# Designing a minibinder for a fluoroquinolone export ATP-binding protein

The target is a fluoroquinolone export ATP-binding protein from Eubacteriales, or possibly one domain of it. The binding site spans several strands and the helices and loops beside them.

Target sequence: MDSGLKNLKYLASIKQGIGADRIWECMELVGLDPNSRKPVGKYSLGMRQRLGIAQAIMENPEILILDEPMNGLDNHGVEDIRSLLLGLKKEGKTIIIASHSAEDIDILCDAVYEMDAGMIRLVR

The 72-residue starting binder: MELDKTLQVAFRGSESPGSPDRRAFVAFVELLSKFLEKKGLSFSVFGLEGEPPESDPDYEELAKEFAESISR

A model of the two together, with the target as the first chain:
Amino acid sequence: MDSGLKNLKYLASIKQGIGADRIWECMELVGLDPNSRKPVGKYSLGMRQRLGIAQAIMENPEILILDEPMNGLDNHGVEDIRSLLLGLKKEGKTIIIASHSAEDIDILCDAVYEMDAGMIRLVR
Amino acid sequence: MELDKTLQVAFRGSESPGSPDRRAFVAFVELLSKFLEKKGLSFSVFGLEGEPPESDPDYEELAKEFAESISR
Repeated sequence: MDSGLKNLKYLASIKQGIGADRIWECMELVGLDPNSRKPVGKYSLGMRQRLGIAQAIMENPEILILDEPMNGLDNHGVEDIRSLLLGLKKEGKTIIIASHSAEDIDILCDAVYEMDAGMIRLVR
Repeated sequence: MELDKTLQVAFRGSESPGSPDRRAFVAFVELLSKFLEKKGLSFSVFGLEGEPPESDPDYEELAKEFAESISR
């Protein structure tokens, strides 16, 4: 497995319209070093999480769906991703997350659905 | 305030893979993705693990309503 930058460039080549500047920007937004030569196979859980989020946002989707996006992140990583998601909110993007963190939900979300025993219901 | 595509929505529950909560979220996202594709809306999914329940129509109506509200 190549570096994070090379990995994203490969995925971007499959999906036209994503330039190198965008990929670089997305790595910085998630707190990864685009110049790092570290192979993805050596990434910690937190680094893999950040790379996956970068991959998800590089396509500039209208809707972003993230399952436990803060898992594996240290405090700086959580802050980086919070800032990223708040920025996307200000741009008019729709964001759906699954999270067990009341703090992240309070900071990021307008509506909350509770999942309990396989049931989904609006609680806020 | 009207529901729009800037809505940030949380699904709160157990973090355990394979739990009923996670299977419910997987089912919801898979159905939502179908409706979003049908409407021509761009979306990305990350972190989704596990398989949905075999069948549960309760999620389908919720997913459809989400997709319709986003496209307004």

All structures and binding effects here come from computer prediction, not from experiment.

## The binder's strands and their neighbours

Q: Is the Lys5Tyr, Val9Leu, Phe25Lys mutant a downgrade from the starting design?

A: Yes, it is predicted to bind less well. Leu9, in the first strand, loses valine's packing on target Ala111 and Tyr113. Lys25, in the first helix, forms a salt bridge with target Asp67 but gives up Ala98 and Met115. Tyr5 in the opening loop gains contacts, and the binder shifts. The lost nonpolar packing may outweigh the gains.

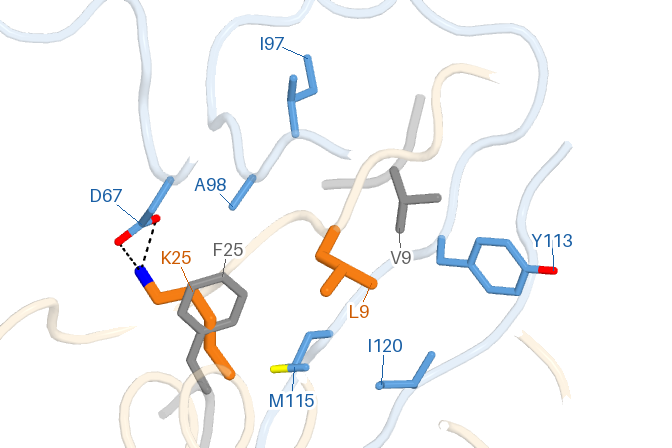
Val9Leu and Phe25Lys near target Asp67, Tyr113 and Met115, with the old binder laid onto the new pose, old side chains gray, new ones orange and target residues blue. Each close-up shows one of several predicted models, with close polar atoms joined by dashes; the text follows the consensus of the predictions, so the two can differ.

Q: Do Phe46Gly, Tyr59Thr and Ile70Thr together raise, lower or preserve affinity?

A: They lower predicted affinity. Gly46 keeps the second strand's backbone hydrogen bonds but has no ring to cover target Gly52, Ile53 and Leu66. Thr59, in the second helix, leaves target Gly118 and Ile120, while Thr70 near the chain's end leaves Ile63. Any of these losses could contribute.

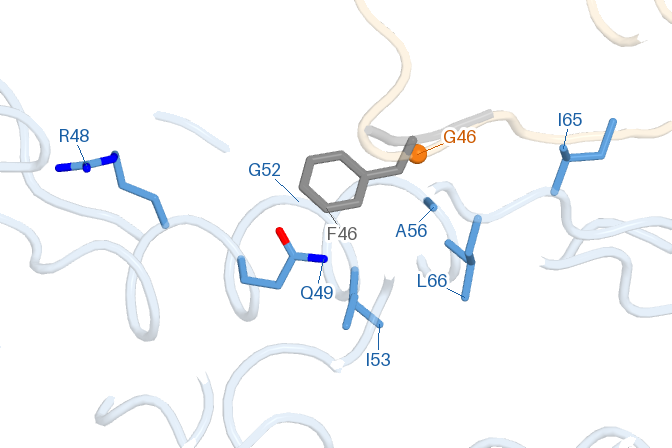
Phe46Gly beside target Gln49, Gly52, Ile53 and Leu66.

Q: How does the Leu7Glu, Arg12Glu mutant stack up against the starting design?

A: It is roughly level in predicted binding and is not kept. Both positions retain their backbone hydrogen bonds. Reversing the charge at 12, in the first strand, removes a salt bridge to target Glu114, which therefore seems dispensable.

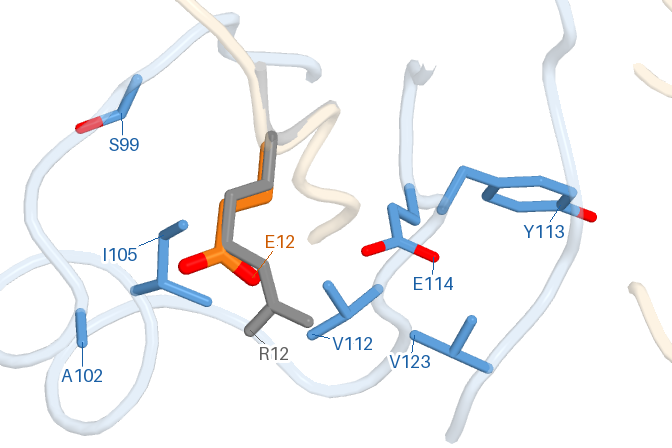
Arg12Glu near target Ile105, Val112 and Glu114.

## The first helix and the loops

Q: Should Phe28Ser with Leu48Arg count as a step down?

A: Yes, a large one in the prediction, which cannot place the binder reliably. Phe28 in the first helix only grazes target Ile120, as Leu48 in a loop does Asp67. Such light contacts don't explain the result; the binder's own fold may need these hydrophobic residues.

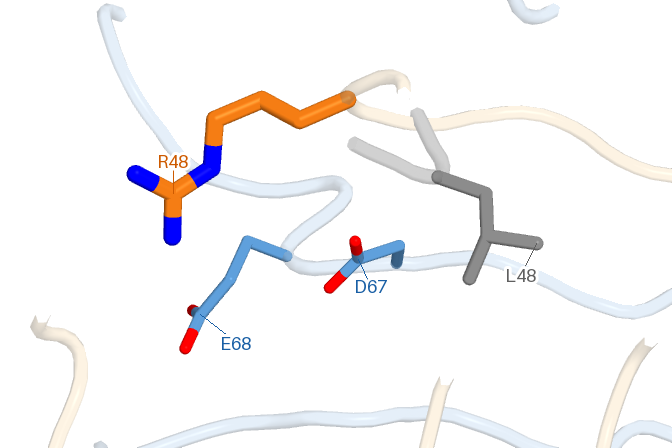
Leu48Arg near target Asp67 and Glu68.

Q: How would you classify the effect of Pro20Arg with Phe46Trp?

A: Neutral for predicted affinity, so the starting design stays. Arg20, in the first helix, still touches target Ala117 and adds Gly118. Trp46 retains target Gly52 and Leu66 but loses Gln49 and Ile53, so the larger ring brings no evident benefit.

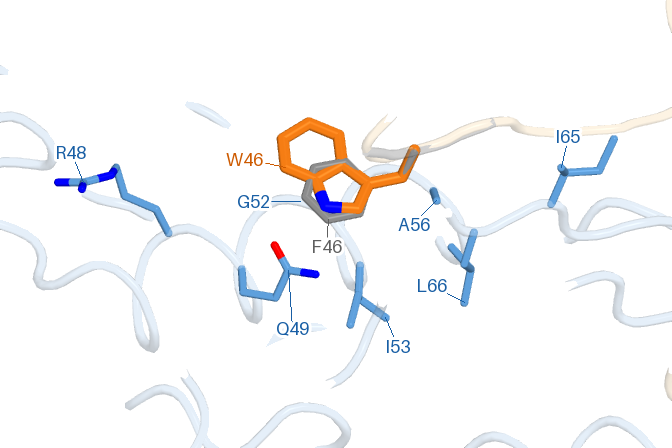
Phe46Trp beside target Gly52, Ile53 and Leu66.

Q: Where does the Phe28Tyr, Leu36Glu, Gly40Ala mutant stand?

A: Far behind in predicted binding, with no trustworthy arrangement of the complex. Leu36, in the first helix, originally rests on target Ile63, a poor neighbour for a charged glutamate. Phe28 and the loop residue Gly40 hardly reach the target, but changing them might disturb the fold.

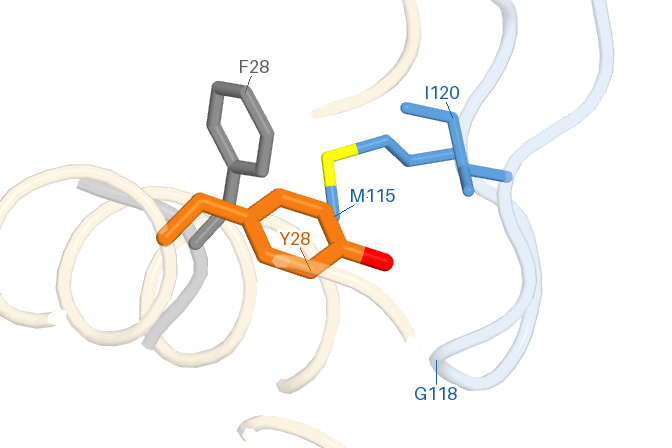
Phe28Tyr near target Met115, Gly118 and Ile120.

Q: Is the Leu7Glu, Glu15Tyr, Ser44Glu mutant a downgrade?

A: No, it is a predicted upgrade and becomes the best design so far. In the loop after the first strand, Tyr15 removes a negative charge near target Glu68 and packs against Glu68, Ala98, Ser99 and Met115. Glu7 and Glu44 add contact with target Asp110 and Glu59 respectively, though each faces a like charge. Tyrosine is the likeliest contributor, but it is not tested alone.

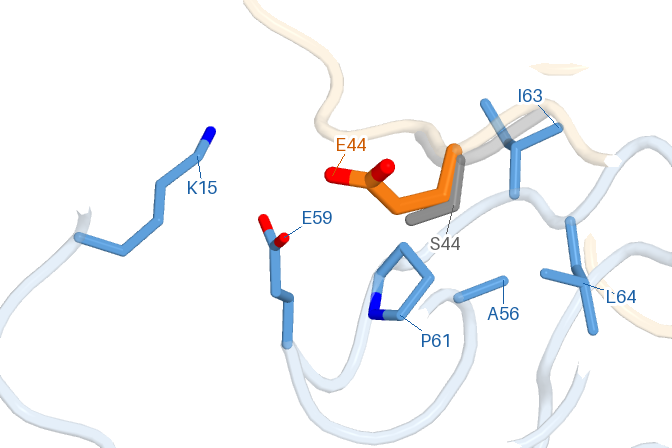
Ser44Glu near target Ala56, Glu59 and Pro61.

## Side chains on and around the paired strands

Q: Is Val45Ile with Glu49Arg enhancing, reducing or neutral for affinity?

A: It is predicted to enhance affinity, and both mutations carry forward. Ile45, in the second strand, lies on target Ile65 just as valine does. Loop position 49 only brushes target Asp67 with either residue. These contacts don't explain the gain, although a positive charge may suit the acidic surroundings.

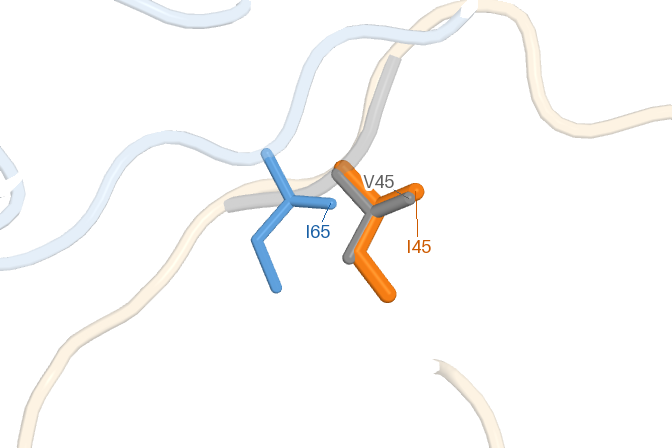
Val45Ile against target Ile65.

Q: How does Gln8Ile with Phe25Trp compare with the best design so far?

A: It comes out ahead in predicted binding, and both mutations are kept. Ile8, in the first strand, gives up a hydrogen bond to the backbone of target Lys93 but extends its packing to Leu85 and Leu86. Trp25 spreads onto target Ile65, Ile96 and Ile97 and hydrogen-bonds to Asp67. Both plausibly help by covering more nonpolar surface.

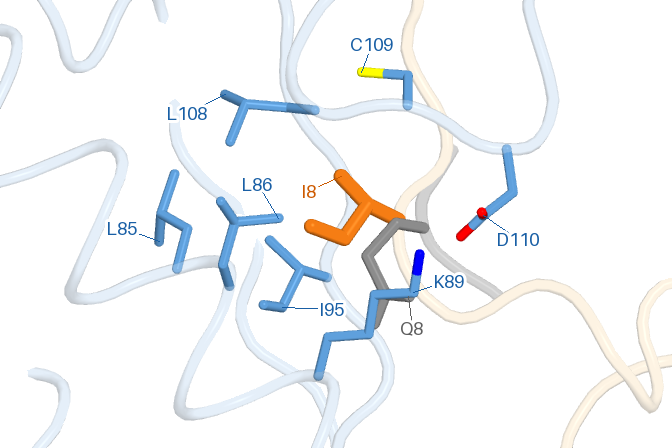
Gln8Ile among target Leu85, Leu86, Ile95 and Leu108.

Q: Is Leu41His with Glu44Gln a step backward?

A: No, it is predicted to be a sideways move and is set aside. Gln44 replaces the like-charge pairing with target Glu59 with a hydrogen bond. His41, in a loop, keeps target Ile63 and hydrogen-bonds to Glu62, while binder Ser42 loses a bond to that residue. The polar changes seem to yield little overall.

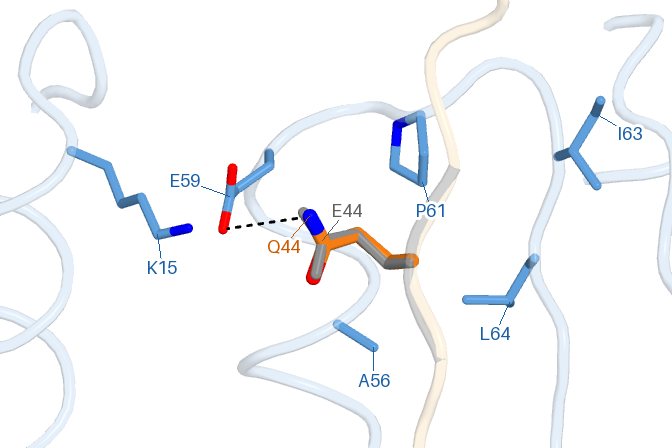
Glu44Gln near target Ala56, Glu59 and Pro61.

Q: In which class does Tyr15Glu with Ser42Phe fall?

A: It reduces predicted affinity and is dropped. Glu15 again sits near the negative charge of target Glu68 and loses the ring's packing. Phe42, just before the second strand, touches target Glu59, Asn60 and Pro61 but forfeits some hydrogen bonding to Glu62. The result fits a useful role for Tyr15, though either mutation could be responsible.

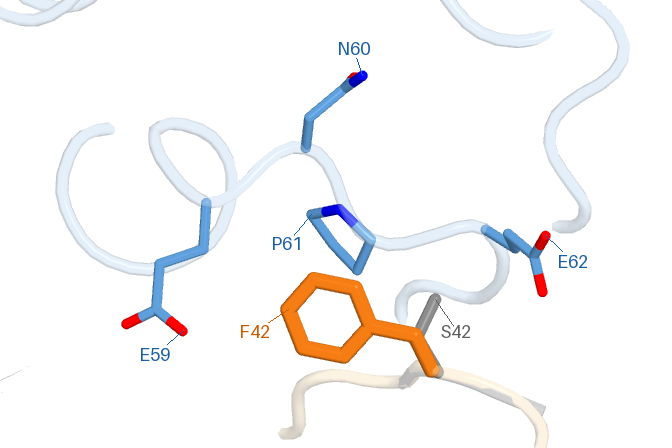
Ser42Phe beside target Glu59, Asn60, Pro61 and Glu62.

Q: How does Arg12Lys with Ile45Val measure up?

A: It is about even in predicted binding and is not adopted. Lys12 keeps the packing on target Ile105 and the backbone pairing, and Val45 still meets target Ile65. This hints that the earlier gain owes more to Glu49Arg than to Val45Ile.

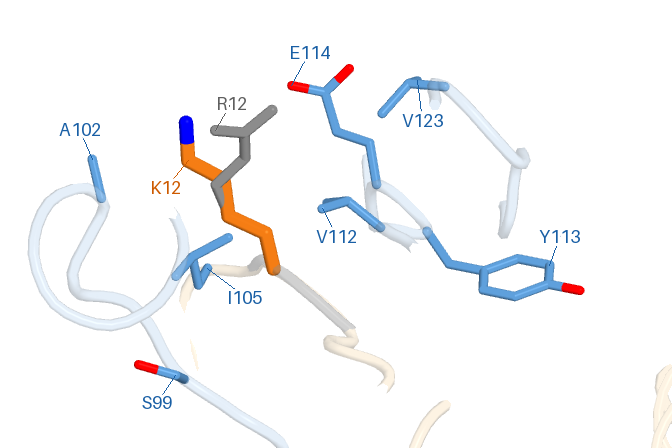
Arg12Lys near target Ile105, Tyr113 and Glu114.

Q: Is the Glu7Phe, Arg49Phe, Phe66Ser mutant a downgrade?

A: Yes, a severe one in predicted binding. Phe7 keeps the backbone bond to target Ile95, and Phe49 scarcely meets Asp67. Ser66, in the second helix, loses the ring's packing on target Ile96 and Tyr113. That loss is a likely cause, perhaps along with the missing charge at 49.

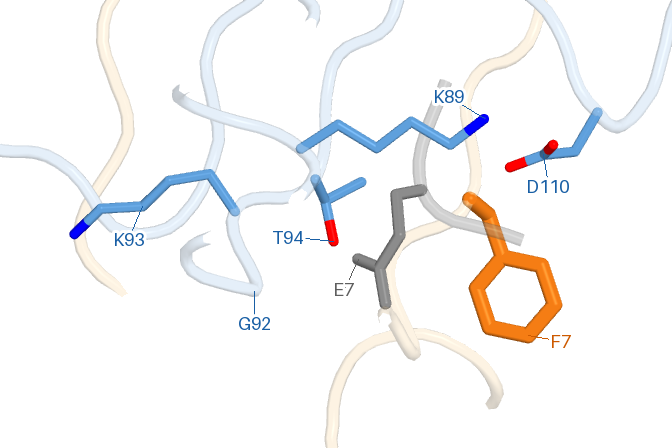
Glu7Phe near target Lys89, Gly92 and Asp110.

Q: Does Phe11Ser with Glu44Met strengthen binding, weaken it or leave it alone?

A: It is predicted to weaken binding greatly. Phe11, in the first strand, lies against target Ile96, Tyr113, Met115 and Ile120; serine loses this packing and the backbone bonds to Ile97 and Ser99. Met44 keeps glutamate's contacts without its charge, so Phe11Ser is the stronger suspect.

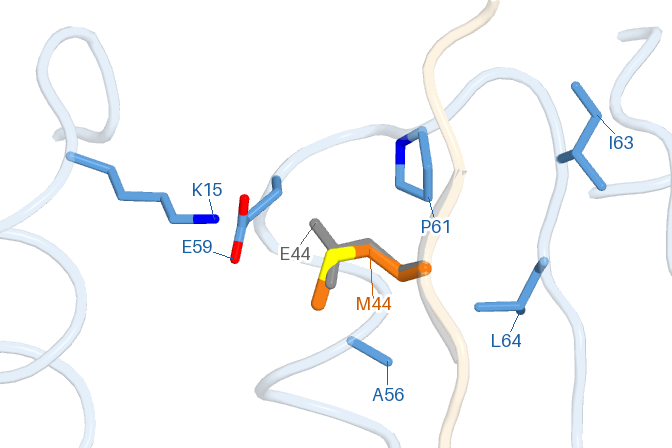
Glu44Met near target Ala56, Glu59 and Pro61.

## The helix face and the rim of the site

Q: How does the Pro20Arg, Phe43Leu, Leu48Tyr mutant fare against the best design so far?

A: It falls far behind in predicted binding. Arg20, tolerated earlier, hydrogen-bonds to the backbone of target Ala117. Leu43, in the second strand, keeps target Ile63 and adds Ile65, and Tyr48 stays at the fringe of Asp67. The contacts offer no explanation; packing within the binder may suffer.

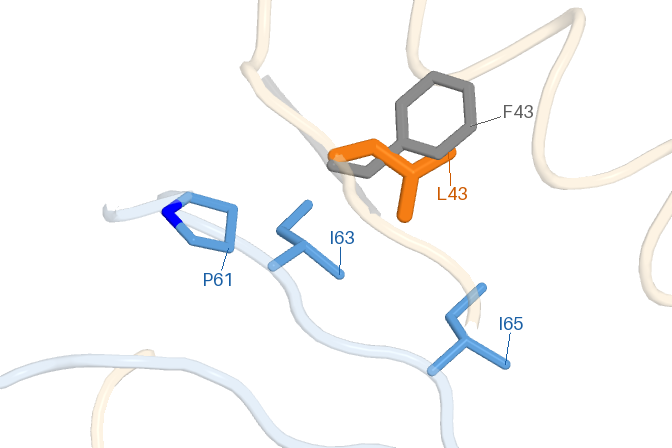
Phe43Leu near target Pro61, Ile63 and Ile65.

Q: Should the Tyr15Glu, Trp25Leu, Leu32Lys mutant be considered a downgrade?

A: Yes, the predicted loss is large. Leu25 gives up tryptophan's broad packing and its hydrogen bond to target Asp67. Glu15 bonds to target His100 but faces Glu68 again. Lys32 puts a charge in the first helix where leucine lightly touches target Ile65 and Ile96. All three could be costly.

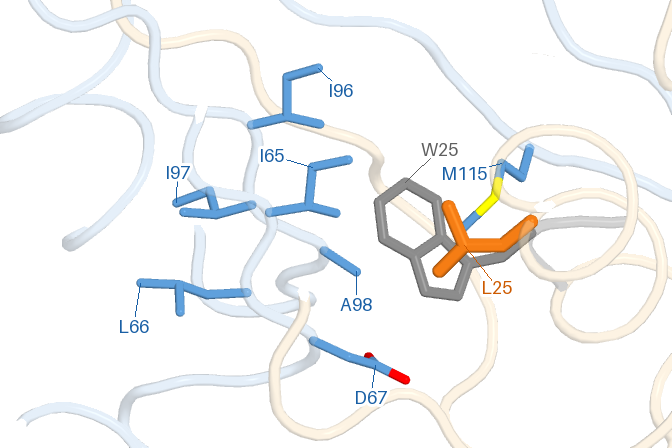
Trp25Leu near target Ile65, Asp67, Ile96 and Ala98.

Q: How should the Glu7His, Arg12Asn, Phe46Ser mutant be classified?

A: As neutral for predicted affinity, so it is not kept. His7 reaches target Lys89 and Gly92, and Asn12 hydrogen-bonds to Glu114. Ser46 trades the ring's packing for a hydrogen bond to the backbone of target Gly52, while binder Arg22 and Arg49 gain salt bridges to target Glu68. The ring at 46 seems replaceable, at least alongside these gains.

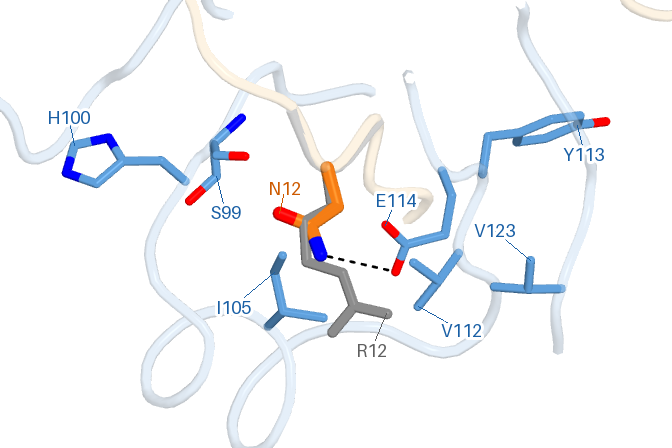
Arg12Asn near target Ile105, Tyr113 and Glu114.

Q: How does Leu36Tyr with Ser42Lys stack up?

A: It trails in predicted binding. Tyr36 still meets target Ile63, but binder Ile70 loses its contact there. Lys42 reaches target Glu59 and Pro61 and, like phenylalanine, sacrifices some of serine's bonding to Glu62. A small hydroxyl side chain may suit this spot better.

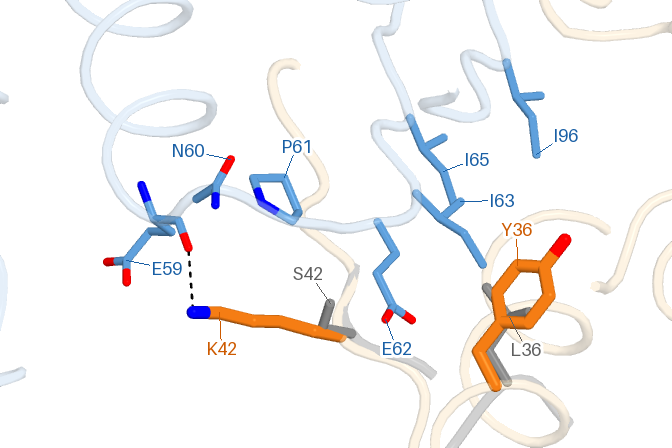
Ser42Lys and Leu36Tyr near target Glu59, Glu62 and Ile63.

Q: Is Asp21Trp with Phe46Arg a downgrade?

A: Yes, it is predicted to bind far less well. Trp21, in the first helix, keeps target Met115 but loses hydrogen bonds to the backbone of Ala117 and Gly118. Arg46 loses target Gln49 and Ile53. Since tryptophan and serine are tolerated at 46, the cause may be Asp21Trp or arginine's charge beside nonpolar residues.

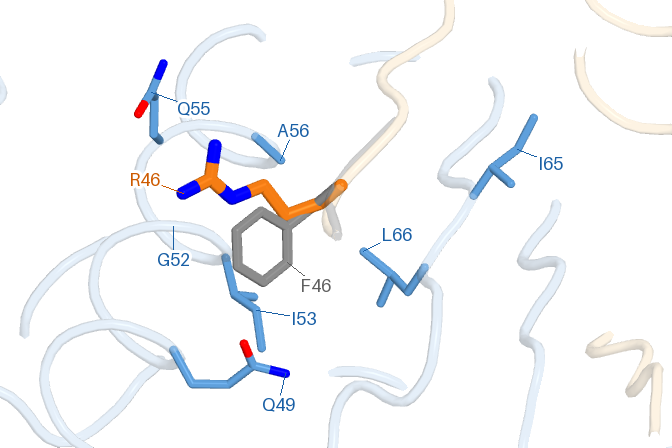
Phe46Arg beside target Gly52, Ile53 and Leu66.

## The whole interface

The best design overall carries Leu7Glu, Gln8Ile, Glu15Tyr, Phe25Trp, Ser44Glu, Val45Ile and Glu49Arg. It is predicted to bind far better than the starting design, with a confidently modelled interface.

Final sequence: MELDKTEIVAFRGSYSPGSPDRRAWVAFVELLSKFLEKKGLSFEIFGLRGEPPESDPDYEELAKEFAESISR

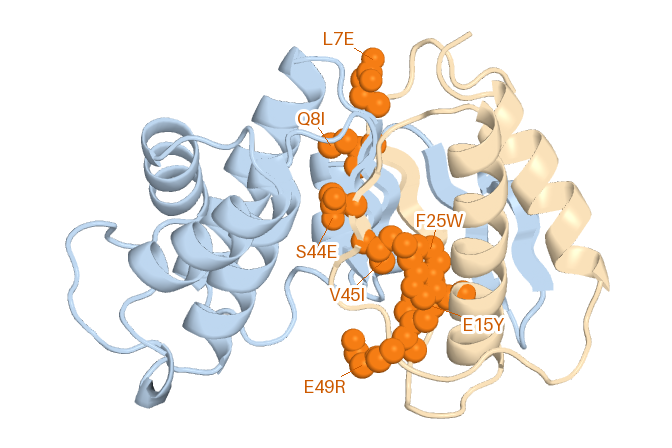
The final complex, with the target pale blue, the binder pale orange and side chains that differ from the start as orange spheres.

Because the mutations come in groups, each position's role is an inference. The predictions favor a binder that pairs backbones with the target, its first strand running between target Ile95–Ser99 and Asp110–Met115, and its second along Ile63–Asp67.

They also favor broad hydrophobic cover: isoleucine at binder position 8 against target Leu85, Leu86 and Leu108, phenylalanines at 11 and 66 against Ile96 and Tyr113, tyrosine at 15 by Ala98 and Met115, and tryptophan at 25 over Ile65 and Ile96. At the rim, binder Asp21 and Ser42 supply hydrogen bonds, and Arg49 may complement the target's acidic Asp67 and Glu68. Binder positions 7, 12, 44 and 46 accept some variety.

The predictions argue against shrinking the aromatic residues at binder positions 11, 25 and 66, placing an acid at 15, or introducing charges at 32 and 36. They also suggest leaving binder Phe28, Phe43 and Leu48 alone, since these may support the fold despite their modest contact with the target.